Student: What surface of the target does the binder cover?

Tutor: The target is a macro domain-containing protein from Clupeocephala. The starting binder pairs with an exposed strand edge and lays side chains against neighbouring helices. Every structure and binding verdict here is computed, not measured.

Student: The target is: MGEVGEEERSRLRDCYHHSLQKATDTKLRTVAFPCISTGIYGYPPEQAVHVALETVRKYLDEHHEKLDRVIFCVFLPTDKELYLKNLPLYFPSGESTHTHLNSSCFLVGE

The starting binder is: ERKVRLPKSAFKENEDVLVPFIFKEDGKLYAKTVTLNKKDVEKLKERPIPIPFKIGNKEIDIILELVEDDN

Backbone model:
Amino acid sequence: MGEVGEEERSRLRDCYHHSLQKATDTKLRTVAFPCISTGIYGYPPEQAVHVALETVRKYLDEHHEKLDRVIFCVFLPTDKELYLKNLPLYFPSGESTHTHLNSSCFLVGE
Amino acid sequence: ERKVRLPKSAFKENEDVLVPFIFKEDGKLYAKTVTLNKKDVEKLKERPIPIPFKIGNKEIDIILELVEDDN
């Protein structure tokens, strides 16, 4: 289970693109992705994260006026590491900072 | 619009969750990650929580809220 072929990569890309397009077609300004594409049937997790982030970045570059936010919900520890590593590669704007919340930080410094 | 509605199904098992946010403010894309521990998730299940982000010389709040899936 090393590299996947272009057909599988394209299919995953289309999943993300379709979800984004459906959201903007229905006038939603925010899209949240549960972790859909990793680990099942051996899709390599690092490649999956790159496909997800690249697809979202390209969509936002082309349709920036249609969406305000894209959110990922990342559960698996290996996926967390991959998103932390790769998010700045696709979205290097501003400060690439990680905010760690604890129970006292839900009010966030206030 | 700074409210983010997340499906409750994404928070099963009450494990720590990493939430990457990609958002647009003032025509620019920003990315930030937030880690929600088990206690944070339990609070989120009870009520929306504000997450502040500093953008240049201003601070915005993004309000996280869990909702039932639409189906």

With that as the baseline, how does editing binder Pro20 to Ser change binding?

Tutor: It erodes predicted binding. Pro20, in the binder's second strand, pairs with the backbone of target Phe72 and packs against Phe72, Val74 and Tyr83. The variant has no reliable pose, perhaps because small, polar serine fills that hydrophobic patch poorly.

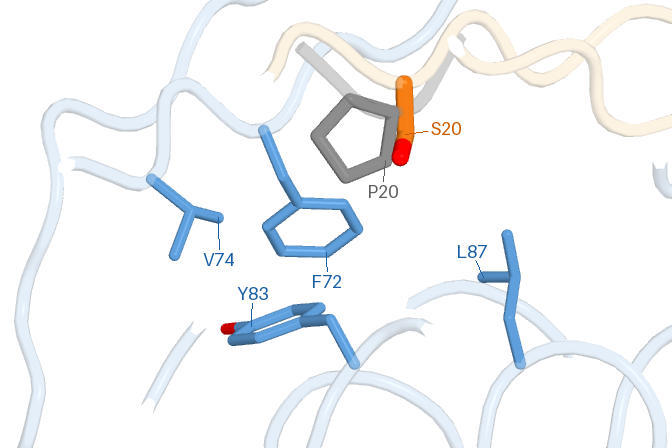
Pro20 to Ser near target Phe72, Val74 and Tyr83, with the old side chain gray, the new one orange and target residues blue. Dashes in these pictures mark polar contacts in a single prediction; a bond that most other predictions lack is treated as absent in the text.

Student: Is the variant with Lys39 to Met, Ile51 to Lys and Pro52 to Glu worse than the baseline?

Tutor: Yes, it is predicted to be worse, with no dependable placement. Only Pro52, in the fourth strand, had a steady contact, with target Val108. Putting charges on that strand may hurt, but no edit is isolated.

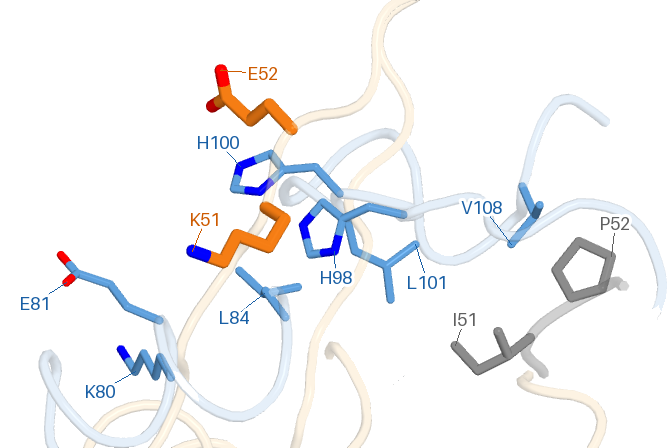
Ile51 to Lys and Pro52 to Glu, overlaid on the earlier pose near target His98, Leu101 and Val108.

Student: Is Pro52 to Val going to bind worse?

Tutor: No, about equally in the prediction. Valine gives up target Val108 and only grazes Cys105, while binder Ile49 and Pro50 pick up target Leu101 and Phe106. The contacts seem to trade evenly, and the baseline stays.

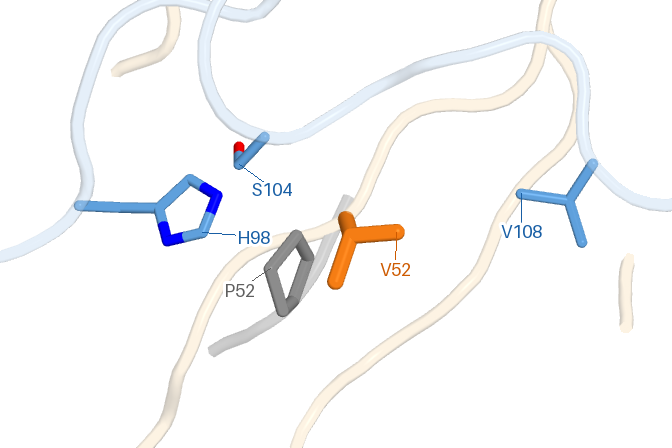
Pro52 to Val near target His98, Ser104 and Val108.

Student: Are Arg2 to Tyr, Ala10 to Val and Lys24 to Arg a gain or a loss?

Tutor: Seemingly neither; a predicted wash. Tyr2 settles on target Arg69, and Val10 on Cys73. Arg24, in the second strand, retains lysine's contacts with target His64 and Asp68 and adds hydrogen bonds to the backbone of Leu60 and Leu67. More contacts need not improve a design.

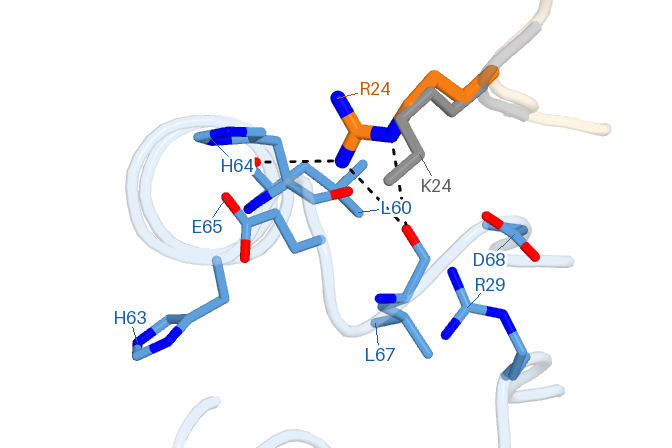
Lys24 to Arg among target Leu60, His64, Leu67 and Asp68.

Student: What does Tyr30 to Leu do?

Tutor: It leaves predicted binding as is. This third-strand position is peripheral: tyrosine brushes target Ser93, and leucine brushes Pro92 and Gly94. The pose shifts, and binder Phe23 leaves target Arg69.

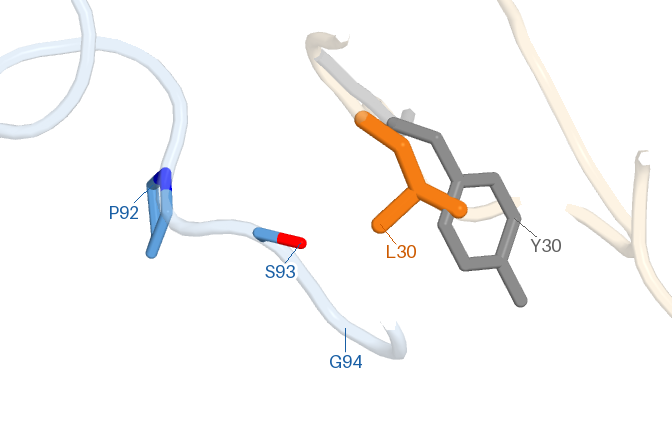
Tyr30 to Leu beside target Pro92, Ser93 and Gly94.

Student: Is the variant with Glu15 to Gln, Asp16 to Ser and Pro50 to Lys worse?

Tutor: No, it is predicted to be better, and becomes the baseline. In a binder loop, Gln15 now rests on target Phe75, and Ser16 hydrogen-bonds to Lys80, as Asp16's backbone did. Lys50 makes only glancing contact. Binder Phe11 and Val17 also gain target Phe75 and Cys73, respectively. A less charged loop may suit this hydrophobic surface, though the edits share the credit.

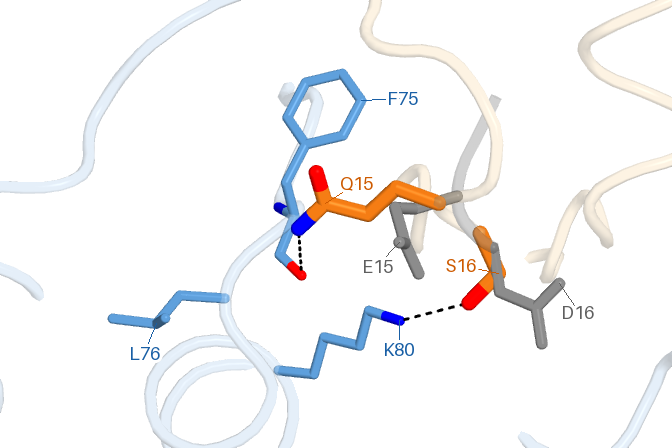
Asp16 to Ser and Glu15 to Gln beside target Phe75, Leu76 and Lys80.

Student: Will Ile22 to Glu bind worse?

Tutor: No, the prediction is about equal, but for a different pose. Ile22 pairs with the backbone of target Val70 and packs against Phe72, Leu87 and Phe91. Glu22 lies elsewhere, against target Gly39, so the tie doesn't show that the original hydrophobic patch accepts a charge. The baseline stays.

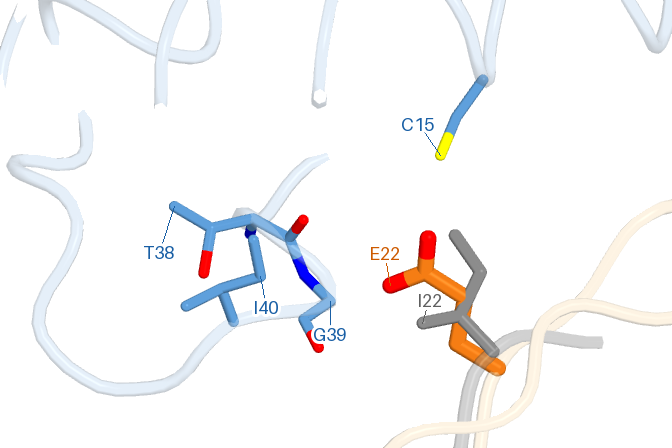
Ile22 to Glu near target Thr38, Gly39 and Ile40, with the old binder overlaid on the new pose.

Student: Gain or loss for Phe11 to Tyr, Lys32 to Glu and Thr33 to Ser?

Tutor: A large predicted loss, with no reliable pose. Phe11 lay on target Phe75; in the third strand, Lys32 formed a salt bridge with target Glu95 and Thr33 touched Leu84. Reversing the charge could repel Glu95, but the other edits may matter too.

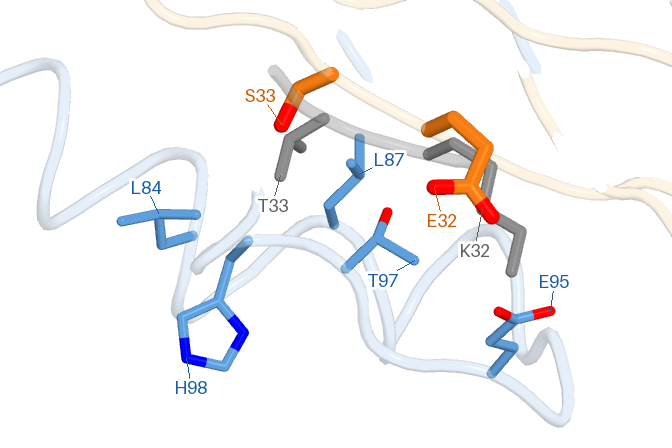
Thr33 to Ser and Lys32 to Glu, overlaid on the earlier pose near target Leu84, Glu95 and Thr97.

Student: How does Lys32 to Pro change binding?

Tutor: It sharply erodes predicted binding, again leaving no trustworthy pose. Proline cannot form the salt bridge to target Glu95, and it lacks the backbone NH that strands use for pairing. Either the lost charge or a distorted strand could be responsible.

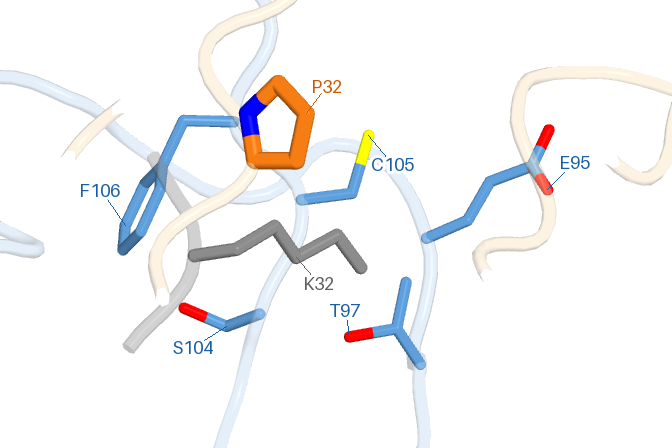
Lys32 to Pro near target Glu95, Thr97 and Phe106.

Student: Is the variant with Pro7 to Val, Leu29 to Tyr and Val34 to Leu worse?

Tutor: Yes, worse in the prediction. Val7 loses proline's contact with target Pro34. Tyr29, in the third strand, keeps target Leu60 and Phe91, drops Arg57 and hydrogen-bonds to the backbone of His64 and Leu67, while binder Lys24 stops packing on His64. Leu34 gains target Thr99 and Leu101. These mixed changes don't identify a cause.

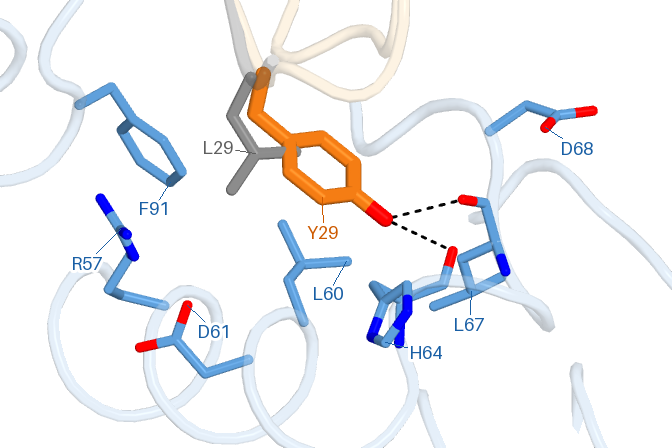
Leu29 to Tyr among target Leu60, His64, Leu67 and Phe91.

Student: Are Pro7 to Gln, Thr33 to Lys and Lys50 to Arg going to weaken binding?

Tutor: Yes, greatly, by prediction. The binder adopts another pose, where none of the new residues holds a steady contact. Pro7's packing on target Pro34 and Thr33's on Leu84 are gone. A long, charged lysine may fit poorly beside Leu84, though that edit isn't isolated.

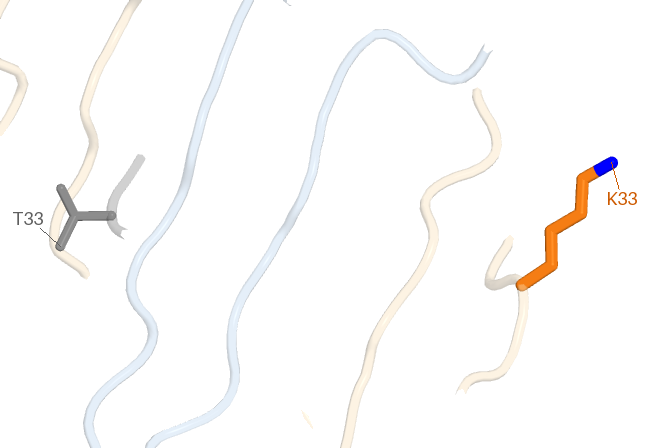
Thr33 to Lys, with the old binder overlaid on the new pose and no target residue near enough to draw.

Student: Are Val19 to Leu, Leu29 to Phe and Glu65 to Val a gain or a loss?

Tutor: A predicted gain, and the new baseline. Where Val19 only skimmed the target strand, longer Leu19 reaches Ile71 and Cys73. Phe29 keeps target Leu60 and Phe91 and trades Arg57 for His64. Val65, like the glutamate, has no steady contact, and binder Lys24 gains a salt bridge to target Asp68. Fuller hydrophobic packing plausibly helps, but no single edit can claim the gain.

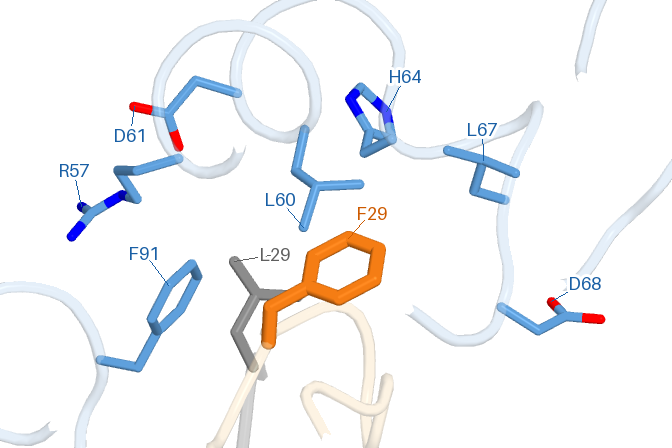
Leu29 to Phe among target Arg57, Leu60, His64 and Phe91.

Student: What does Lys24 to Val do to binding?

Tutor: It greatly boosts predicted binding and is carried forward. Lysine had that salt bridge and hydrogen bonds to the backbone of target His64 and Leu67, but sat near the like charge of target Arg29. Valine keeps the backbone pairing with Asp68 and packs against Leu60, His64 and Leu67. Binder Thr33 also gains backbone pairing with target Thr97. A compact, strand-friendly hydrophobe apparently suits this corner better than a long positive side chain.

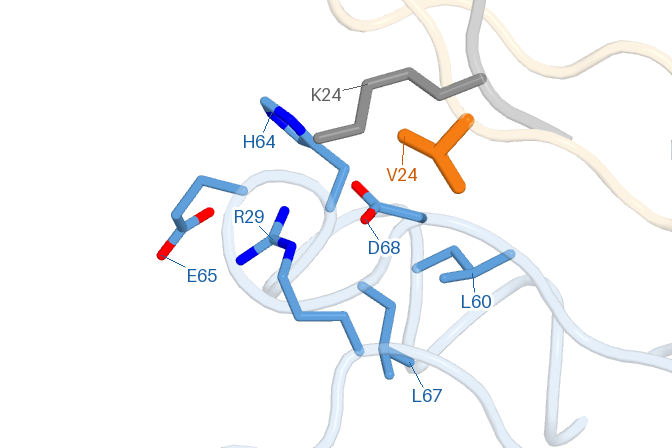
Lys24 to Val among target Arg29, Leu60, His64, Leu67 and Asp68.

Student: Is Val17 to Leu worse than the baseline?

Tutor: Yes, it is predicted to be worse. This second-strand residue keeps target Cys73 and Phe75 and adds Val74, but binder Gln15 loses Phe75, Thr33 its hydrogen bond to target His98, and Arg47 its packing on target Glu110. The extra bulk may nudge the binder out of place.

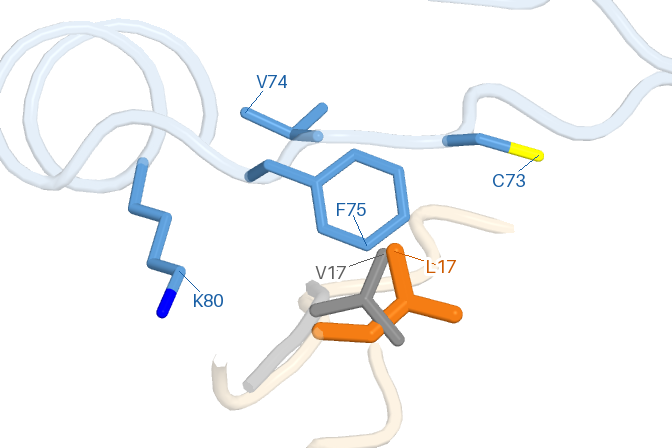
Val17 to Leu beside target Cys73, Val74 and Phe75.

Student: Will Ile62 to Val bind worse?

Tutor: No, about equally in the model. Both residues, in the fifth strand, only graze target Arg69, so a methyl group probably matters little here. The baseline stays.

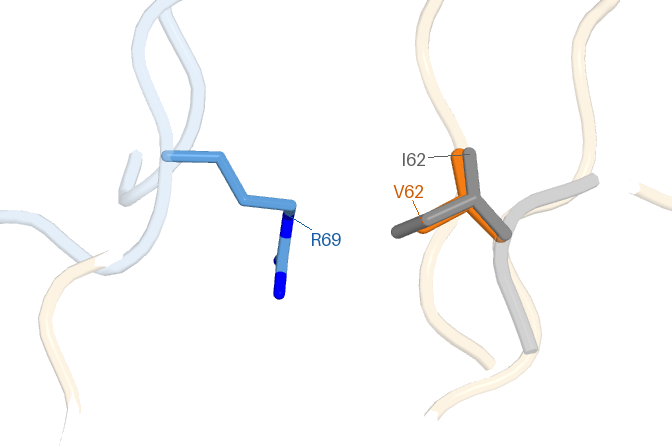
Ile62 to Val beside target Arg69.

Student: Gain or loss for Pro7 to Thr, Ile49 to Leu and Pro52 to Val?

Tutor: Neither, by prediction. Thr7 loses target Pro34, Leu49 packs against Leu107, and Val52, with a backbone NH that proline lacked, pairs with Phe106. Meanwhile, binder Thr33 loses its bonds to target Thr97, His98 and Thr99. One strand pairing seems to replace another.

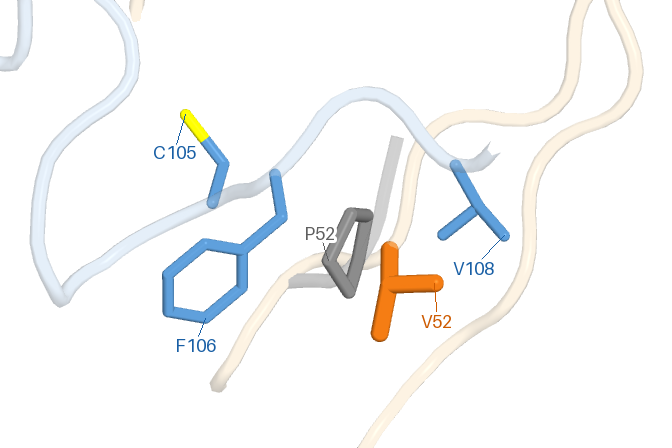
Pro52 to Val beside target Cys105, Phe106 and Val108.

Student: How do Arg2 to Tyr, Leu19 to Asp and Ile22 to Val change binding?

Tutor: They severely erode predicted binding, and the pose changes. Tyr2 loses target Arg69, Asp19 leaves Cys73, and Val22 abandons Val70, Leu87 and Phe91 for Cys15 and Ile36. Tyr2 appeared earlier in a neutral variant, so I suspect the second-strand edits, especially a charge placed on a hydrophobic surface.

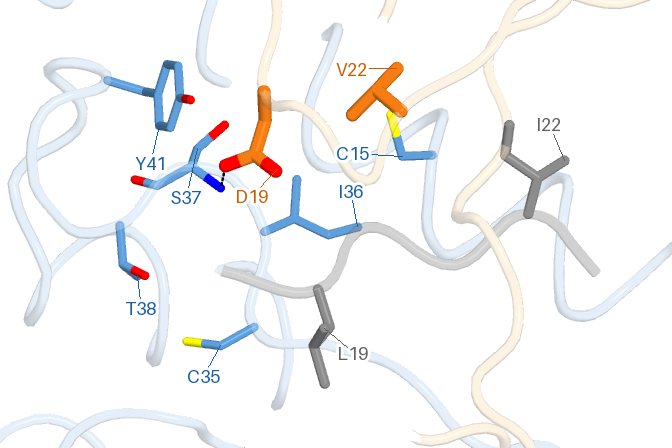
Ile22 to Val and Leu19 to Asp near target Cys15, Ile36 and Thr38, with the old binder overlaid on the new pose.

Student: Is the variant with Gly27 to Asn, Ile62 to Lys and Ile63 to Phe worse?

Tutor: Yes, far worse in the prediction. Asn27, in a loop, gains a hydrogen bond to target His64, but Lys62 brings positive charge close to Arg69, and Phe63 loses isoleucine's contact with Val108. Repulsion and lost packing could both contribute.

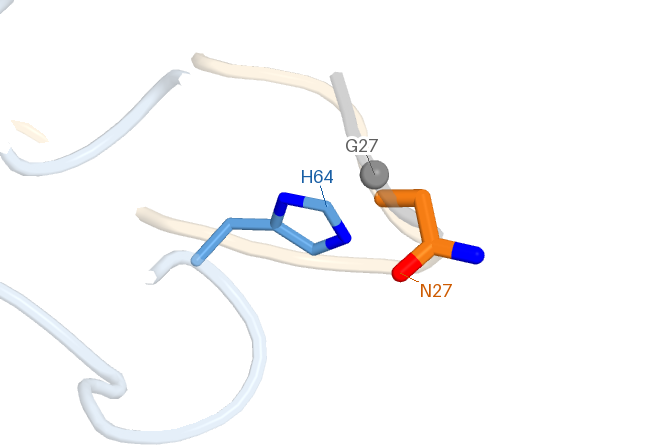
Gly27 to Asn beside target His64.

Student: Which design comes out best overall?

Tutor: The Lys24 to Val variant, which also carries Gln15, Ser16, Leu19, Phe29, Lys50 and Val65. It has a confidently modelled interface and is predicted to bind far better than the start.

Its sequence is: ERKVRLPKSAFKENQSVLLPFIFVEDGKFYAKTVTLNKKDVEKLKERPIKIPFKIGNKEIDIILVLVEDDN

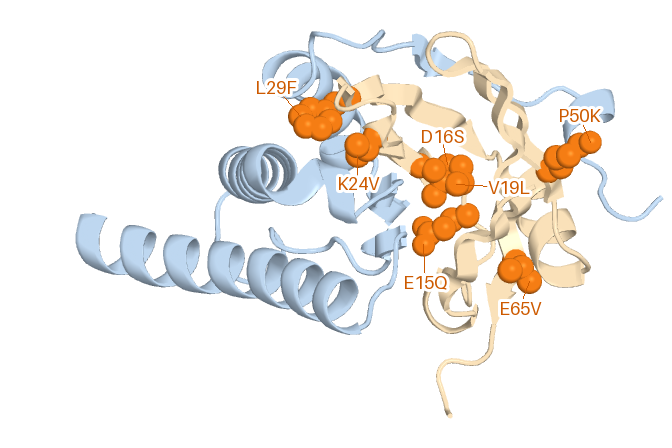
The final complex, with the target pale blue, the binder pale orange and side chains that differ from the start as orange spheres.

Student: So what does this target want from a binder?

Tutor: The predictions favor a strand whose backbone pairs with target Asp68, Val70, Phe72 and Val74, through binder positions 24, 22, 20 and 18. They favor hydrophobic side chains along it: valine at 17, leucine at 18 and 19, proline at 20, isoleucine at 22 and, the clearest single gain, valine at 24. On the next binder strand, they favor Phe29 against target Leu60 and Phe91, lysine retained at 32, and Thr33 pairing with target Thr97 and Thr99.

They disfavor serine at 20, leucine at 17 and proline at 32. Less certainly, since those edits came in groups, they argue against negative charge at 19 or 32 and lysine at 33 or 62.